Minibinder design against a Bacillus adenosylcobinamide kinase

The target was the bifunctional adenosylcobinamide kinase/adenosylcobinamide-phosphate guanylyltransferase from Bacillus.

Target sequence: MQFITGGTFNGKSRWVKENIDREREWLKLFHSETMPHPAGYEGLVVMEGLEYLVLSELRKGRNGDDVRMDFLSLFLKWKSWEDVSANEIIWIGSDISKGIVPIEAETRLWRDVTGWVYQDLVRESKEVYEIWFGLPTLLKG

Starting minibinder sequence: SSEEEREKEELRRRIEEIKKLLEEFEKALKKLGDKASPLLRIMFSSLKEQVKGIEEGLNEMPFDRGMVEFGMDDFYENLDVAMRLLKRERRRQ

This is the structural model for those sequences.
Amino acid sequence: MQFITGGTFNGKSRWVKENIDREREWLKLFHSETMPHPAGYEGLVVMEGLEYLVLSELRKGRNGDDVRMDFLSLFLKWKSWEDVSANEIIWIGSDISKGIVPIEAETRLWRDVTGWVYQDLVRESKEVYEIWFGLPTLLKG
Amino acid sequence: SSEEEREKEELRRRIEEIKKLLEEFEKALKKLGDKASPLLRIMFSSLKEQVKGIEEGLNEMPFDRGMVEFGMDDFYENLDVAMRLLKRERRRQ
Repeated sequence: MQFITGGTFNGKSRWVKENIDREREWLKLFHSETMPHPAGYEGLVVMEGLEYLVLSELRKGRNGDDVRMDFLSLFLKWKSWEDVSANEIIWIGSDISKGIVPIEAETRLWRDVTGWVYQDLVRESKEVYEIWFGLPTLLKG
Repeated sequence: SSEEEREKEELRRRIEEIKKLLEEFEKALKKLGDKASPLLRIMFSSLKEQVKGIEEGLNEMPFDRGMVEFGMDDFYENLDVAMRLLKRERRRQ
């Protein structure tokens, strides 16, 4: 799996679009209420807005540890889908761990849980890029 | 709600301050002219797109104050890096 991260509005999605020269399915998770499962997908899949999927799960009243575990399970399912079927998945998520600690408890929980989810995704990913000023830096791979 | 509209109005004022800072960076970049490095020009283009994204996040997405503020924090950090490089290139003139 690949994971593309970096600051909010730092050009992550644009960089991915410009660096993919093959047919793909692009899933926008910004308003998704369910975790996307591999069934029915084939080839290259791009997941945009991972941090919003985390927020959606937290807004269901779930605790952070359970949400983290469900995301790890989701990543392992997609990793198995990628290995067995010769497919590829790319995750795009904004790093919201930087800056001033948020006052609002929900935003602070969102920041913390997203950070944990990203740590697990980095561990399970073959390549990790950070996009800064629209420029890629290889962090893992 | 009226509380949400107050939050949006505060954020709009902060976005206007950010646009002002971007304009100041642009003016300083133009004074370097042809001597401005390609990296500085890339940084300016990226900062422009970042401000556009922050502004769109306020007006087009379901409103999320946290996401807009994360974007602003990243902008300030990026602007600081870009300004330091600009000052360094100006001293070489």

All structures and effects on binding described here were computed, and none was measured in an experiment.

Step 1. The swap M67E made the binder less likely to bind, by the model. M67, on the binder's third helix, had rested against the target's T8, E51 and Y52. The glutamate kept Y52 and reached target F9, but left T8 and E51. A negative charge was probably a poor substitute for a flexible, nonpolar side chain beside aromatic rings and an acidic residue. The starting design remained the running best.

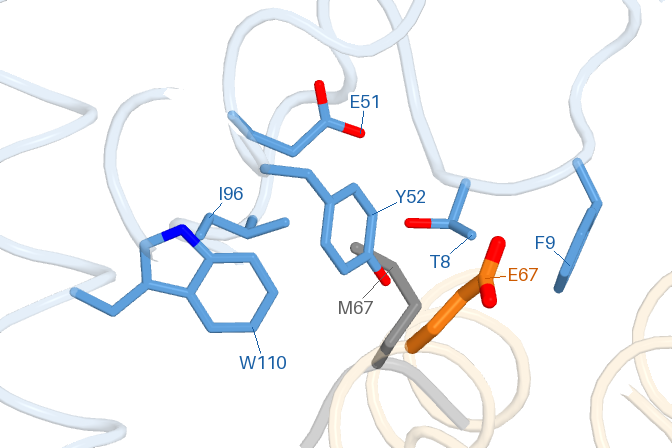
M67E among target T8, F9, E51 and Y52, with the old side chain in gray, the new one in orange and the target's residues in blue. These views use one predicted model apiece and draw its polar contacts as dashes; the text counts only contacts that most of the models share.

Step 2. With Q50Y and A82S together, the predicted chance of binding fell sharply. Q50, on the binder's second helix, had hydrogen-bonded to the backbone of target T8 and lain against F9, while A82 on the third helix only grazed target F133. The variant could not be placed reliably on the target, so its contacts were unknown. A tyrosine may have been too bulky for the glutamine's spot, but neither swap was tested alone, and both were dropped.

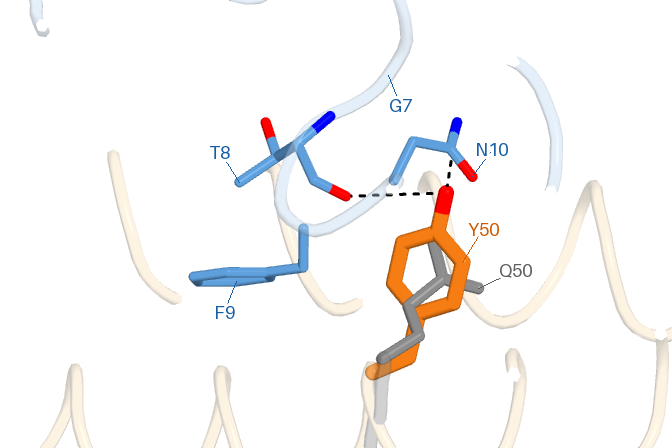
Q50Y beside target G7, T8, F9 and N10.

Step 3. G66L gave a design that the model rated more likely to bind. The glycine, near the start of the binder's third helix, had made no lasting contact, whereas leucine lay against target W110. Nearby, binder D64 gained a hydrogen bond to target Y52 and binder M67 picked up target F9 and F30, although binder F70 lost target T107. Leucine probably helped by covering part of the tryptophan ring, and it also favors a helix more than glycine does. This design became the running best.

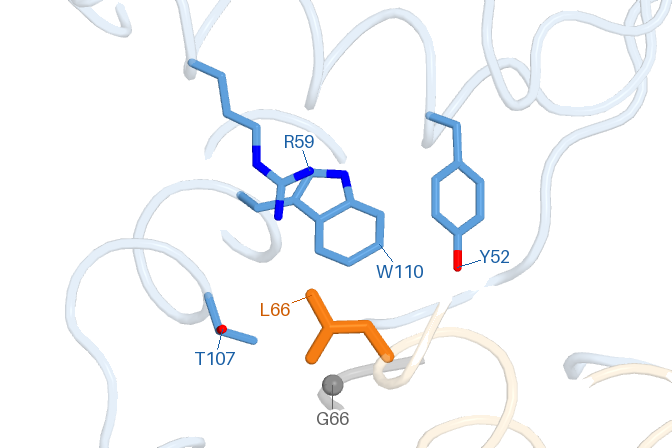
G66L with target Y52, R59, T107 and W110.

Step 4. After D74E, the design was less likely to bind in the model. D74, midway along the binder's third helix, had touched target G7 and hydrogen-bonded to the backbone of T8. Glutamate did both and also leaned on T8, but binder D64 lost its hydrogen bond to target Y52. The longer side chain may have nudged the helix out of position, gaining a local contact at the expense of a distant one. The aspartate stayed.

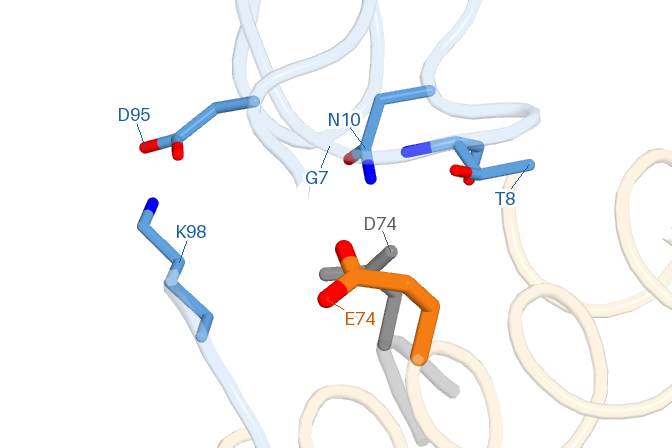
D74E near target G7, T8, N10 and K98.

Step 5. The pair M43N and V81M left the binder far less likely to bind, by the model. M43 on the binder's second helix had covered target W132 and F133, and V81 on the third had also met W132. No dependable bound structure emerged for the variant. Both swaps altered the nonpolar surface facing these rings, one adding a polar amide and the other a longer chain, so either could have been responsible. Neither was kept.

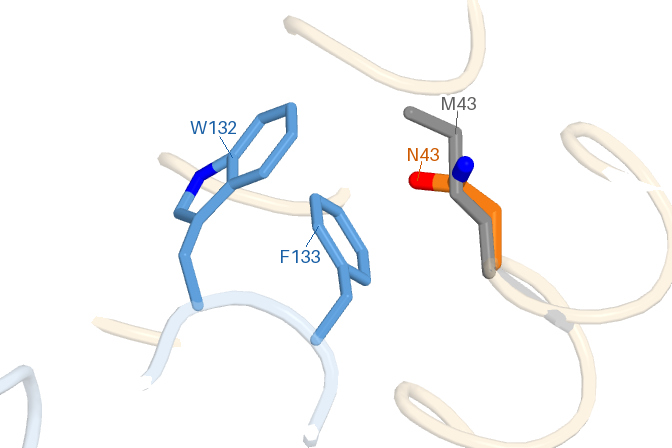
M43N beside target W132 and F133, with the variant laid onto the earlier design's pose.

Step 6. S46R caused a large drop in the modelled likelihood of binding. The small serine on the binder's second helix had sat against target F133. Arginine touched F133 and G134 and hydrogen-bonded to the F133 backbone, but it also brought a positive charge close to target R14. Salt bridges appeared from binder E49 to target R14 and from binder D64 to target R59, while D64 left target Y52 and binder N78 lost its hydrogen bond to target N10. The rearrangement suggested too little room for a long side chain, perhaps compounded by charge repulsion. The swap was discarded.

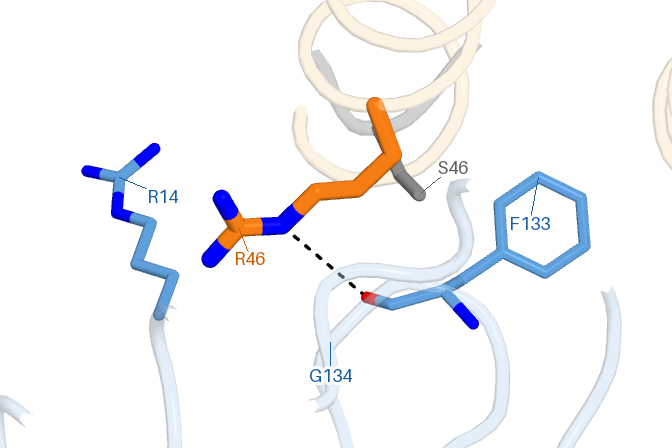
S46R with target R14, F133 and G134.

Step 7. A design carrying F63Y and D73A was more likely to bind, according to the model. Binder position 63, in the loop before the third helix, made no consistent contact as either residue. D73 on that helix had none in the running best, but alanine settled against target G99. Binder E69 gained target P102 and binder F70 gained V101 and T107, while binder D74 lost its hydrogen bond to the target T8 backbone. A small, uncharged residue may have let the helix approach the target's G99 loop, though the two swaps were not separated. Both were carried forward in the new running best.

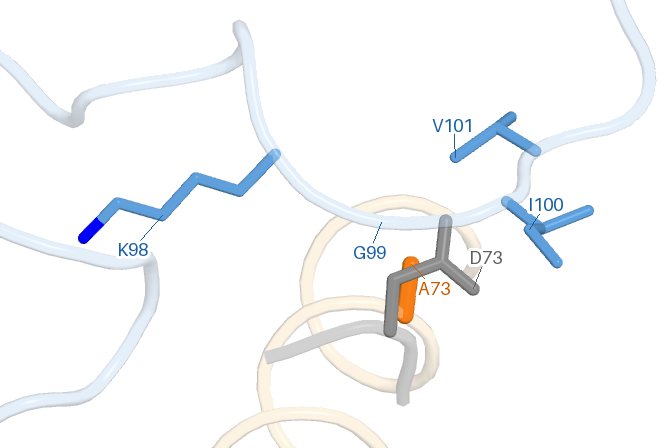
D73A next to target K98, G99, I100 and V101.

Step 8. Combining M67E with D74P made binding less likely in the prediction. Binder M67 had by now been touching target F9, F30 and Y52, with a backbone hydrogen bond to Y52, and glutamate retained only the contact against Y52. Proline at binder position 74 still met target G7 but could not supply the aspartate's hydrogen bond to N10. Binder Q50 also lost its bond to target T8, although binder N78 gained one to target W132. The result agreed with step 1, and a proline within a helix was a plausible further cost. The running best was unchanged.

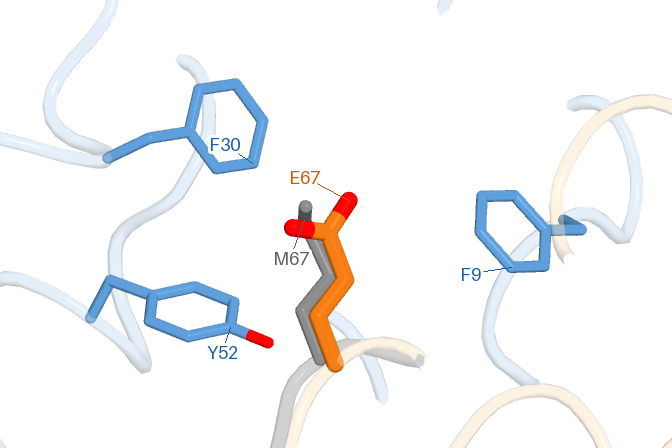
M67E with target F9, F30 and Y52.

Step 9. With S46L alone, the model found the binder much less likely to bind. Leucine touched target F133 just as serine had, and some contacts appeared elsewhere, including a hydrogen bond from binder E60 to target H31. However, binder I42 lost target L135, and both binder D64 and the M67 backbone lost contacts with target Y52. Since an uncharged residue had now fared as poorly as arginine, size seemed the likelier problem at position 46. Leucine was not retained.

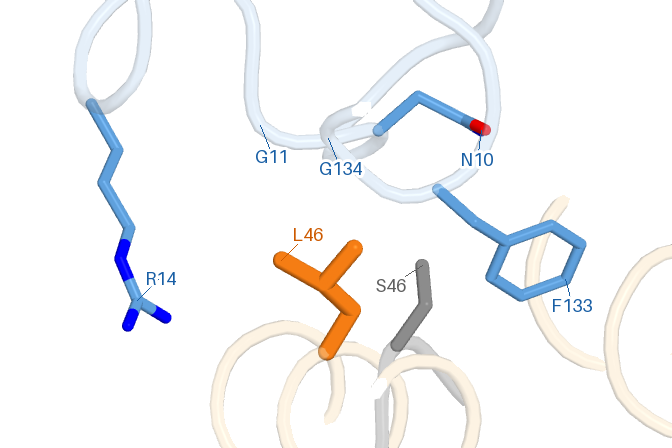
S46L near target N10, R14, F133 and G134.

Step 10. F70M lowered the predicted chance of binding. The phenylalanine on the binder's third helix had spanned target I96, V101, T107, W110 and R111, whereas methionine only brushed T8 and I96. Binder E69 and A73 also came away from target P102 and G99, and binder D64 no longer rested on target Y52. Methionine apparently gave up the ring's broad contact without offering anything in return. The running best kept F70.

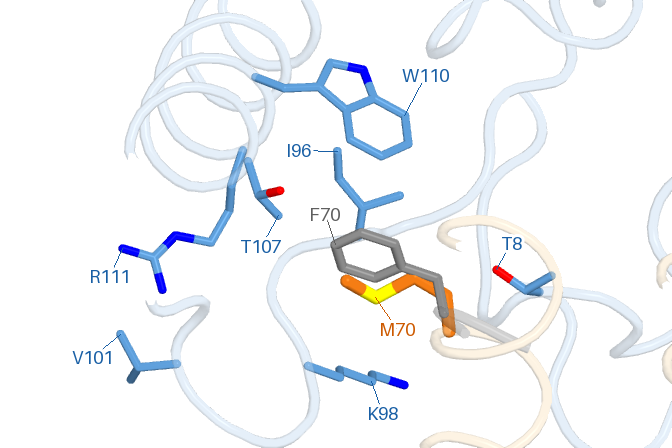
F70M among target I96, V101, T107, W110 and R111.

Step 11. L66V and A73G together produced a design far less likely to bind, by the model. Valine at binder position 66 still reached target W110, but glycine at 73 lost target G99 and only skimmed I100. Binder Q50 lost its hydrogen bond to target T8, and binder D64 and M67 lost contacts with target Y52. Both new residues were smaller and less suited to a helix than those they replaced, which may have loosened the third helix. Their separate effects were unknown, and neither was carried forward.

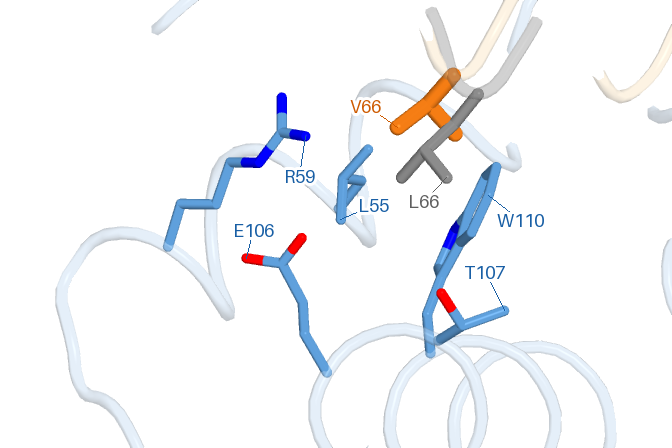
L66V beside target L55, R59, T107 and W110.

Step 12. With S46A and F70N, the binder became more likely to bind in the model. Alanine at binder position 46 kept the contact with target F133, in keeping with a site suited to small residues. Asparagine at 70 held on to target I96 alone, giving up V101, T107, W110 and R111. Binder D74 gained a salt bridge to target K98, while binder E69, A73 and E77 lost contacts with target P102 and G99. The contacts did not readily explain the gain, and neither swap could be credited individually. The pair entered the running best.

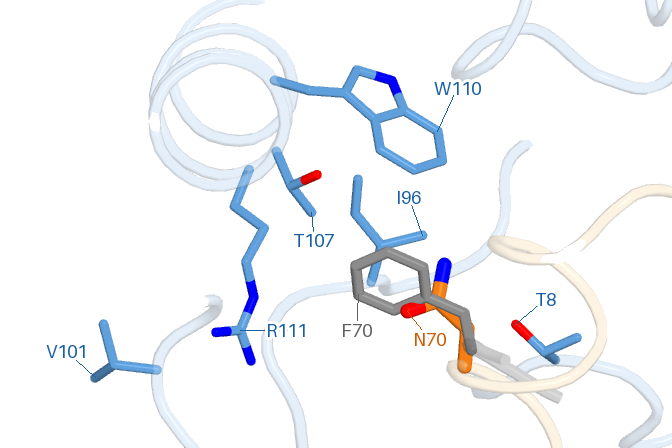
F70N with target T8, I96, V101, T107 and W110.

Step 13. The model judged a variant with G53D and N70I less likely to bind. G53 on the binder's second helix had scarcely reached target F9, whereas aspartate lay against it and formed a salt bridge with target R14. Isoleucine at binder position 70 kept target I96 and added W110. Against these gains, binder D64 lost its hydrogen bond to target Y52 and binder R65 lost its salt bridge to target E104. The losses around the start of the third helix may have outweighed the new contacts. Both swaps were set aside.

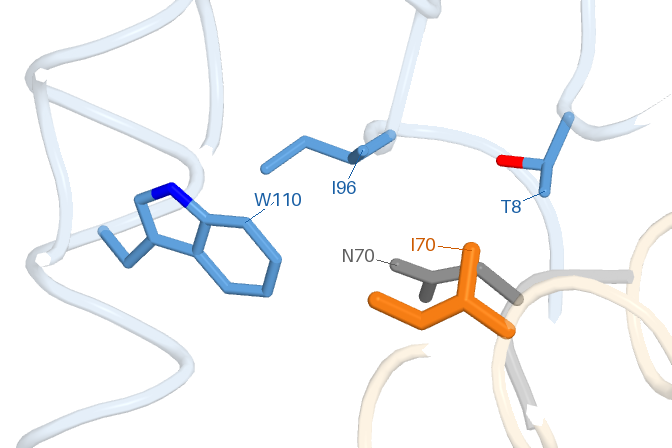
N70I near target T8, I96 and W110.

Step 14. L29F paired with G53D left the design about as likely to bind as before, by the model. Position 29 on the binder's first helix stayed out of regular contact with the target. D53 again met target F9, this time without the salt bridge to R14. Binder N70 and V81 gained target T8 and F133, respectively, while binder D74 lost its salt bridge to target K98. Aspartate at 53 thus seemed tolerated, which cast suspicion on N70I in the previous step. The running best stayed as it was.

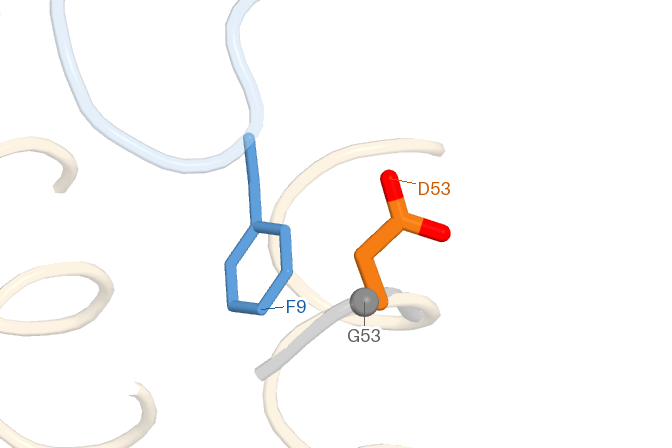
G53D beside target F9.

Step 15. On its own, N70I made the binder much less likely to bind in the prediction. Isoleucine again added target W110 to the contact with I96. Binder D64 traded its hydrogen bond to target Y52 for a salt bridge with R59, binder M67 lost target F9, and binder E77 gained a hydrogen bond to the target G99 backbone. Bulk alone was an unlikely cause, since phenylalanine had been accommodated here. Isoleucine's branching close to the backbone may instead have shifted how the helix sat. N70 was kept.

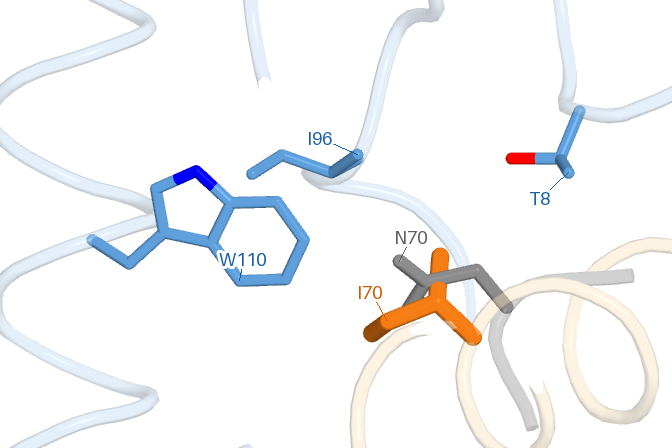
N70I with target T8, I96 and W110.

Step 16. E69Y and L85K, both on the binder's third helix, made no appreciable difference to the modelled chance of binding. Tyrosine reached target V101 and P102, where glutamate had no stable contact, and position 85 engaged the target in neither form. Binder D74 lost its bonds to target N10 and K98 and regained the one to the T8 backbone. Gains and losses may have cancelled, and the swaps were not adopted.

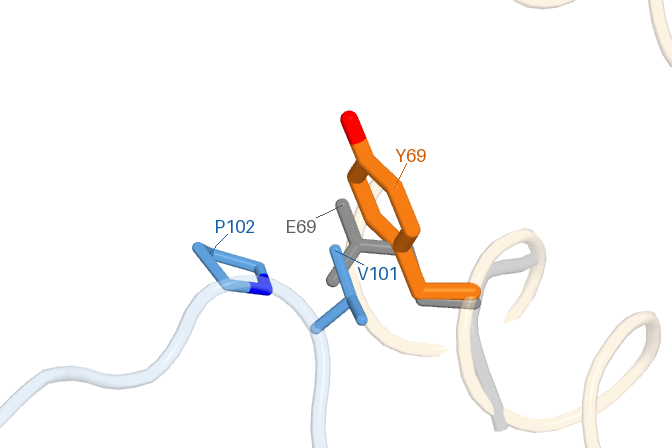
E69Y against target V101 and P102.

Step 17. G57A made the design more likely to bind, by the model. The glycine on the binder's second helix had no persistent contact, and alanine made only a light one with target F9. Nothing else changed at the interface. So small a contact hardly explained the gain, and alanine may mainly have steadied the helix, as it often does when replacing glycine. This variant became the running best.

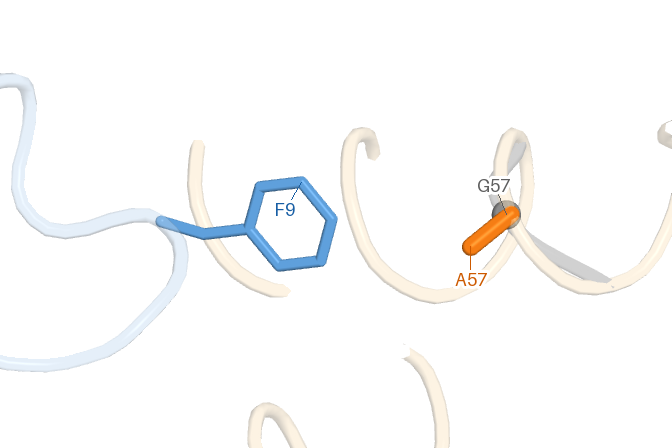
G57A near target F9.

Step 18. After E77D, the predicted likelihood of binding was essentially unchanged. E77 on the binder's third helix had lain along target K98 and formed a salt bridge with it, while the shorter aspartate only just reached the lysine. The bridge therefore seemed to contribute little, perhaps because binder D74 also paired with K98. The running best retained the glutamate.

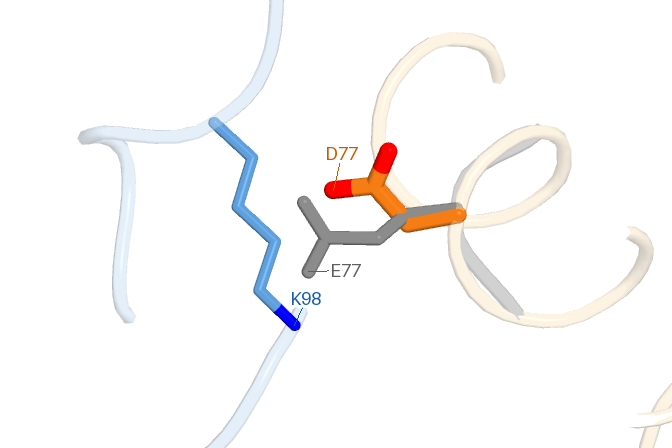
E77D beside target K98.

Step 19. E49F combined with N70I was less likely to bind, according to the model. E49 on the binder's second helix had been in marginal contact with target R14, and phenylalanine lay against target F9 instead. Isoleucine at binder position 70 once more touched target I96 and W110, while the backbone of binder M67 lost its hydrogen bond to target Y52. The result matched the other N70I variants and left the effect of E49F itself unresolved. Neither swap was kept.

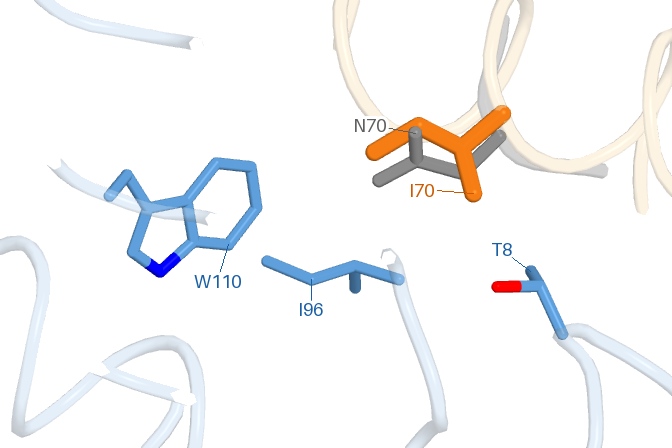
N70I among target T8, I96 and W110.

The best design overall came from step 17 and carried S46A, G57A, F63Y, G66L, F70N and D73A. By the model, it was far more likely to bind than the starting design, and its interface was predicted with confidence.

Final minibinder sequence: SSEEEREKEELRRRIEEIKKLLEEFEKALKKLGDKASPLLRIMFSALKEQVKGIEEALNEMPYDRLMVENGMADFYENLDVAMRLLKRERRRQ

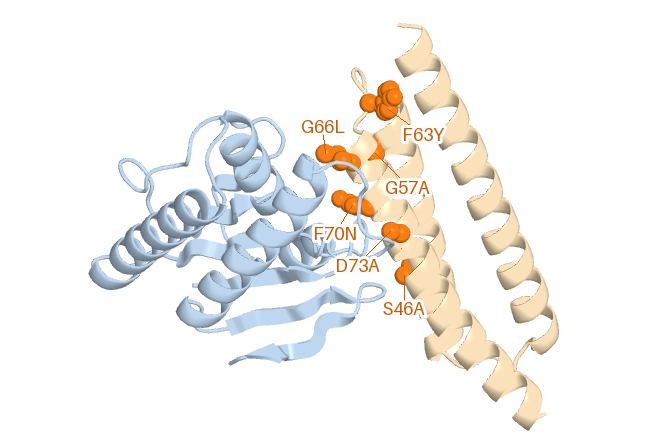
The whole final complex, with the target in pale blue, the binder in pale orange and the side chains that differ from the start as orange spheres.

The predictions favored nonpolar cover for the target's aromatic residues, supplied by the binder's second and third helices. Binder M43, A46 and L47 met target F133, with I42 on L135 and V81 on W132. Binder I54 and M67 covered target F9, M67 also reached F30 and Y52, and L66 rested on W110. Position 46 called for a small side chain, and alanine was favored over glycine at 57.

Among the polar contacts, the favored design had binder Q50 bonded to the target T8 backbone, D74 and N78 to target N10, and N78 also to W132. Binder D64 and the M67 backbone bonded to target Y52, and from step 4 onward every setback with a reliable structure involved losing some contact with that tyrosine. Salt bridges linked binder R65 to target E104 and binder D74 and E77 to target K98, though either bridge to K98 seemed dispensable.

The predictions argued against arginine or leucine at binder position 46, glutamate at 67 or 74, and methionine or isoleucine at 70, where asparagine was retained against target I96. The pairs Q50Y with A82S, M43N with V81M, and L66V with A73G were also strongly disfavored. Added contacts tended not to pay off in the model when they came at the cost of those around target Y52.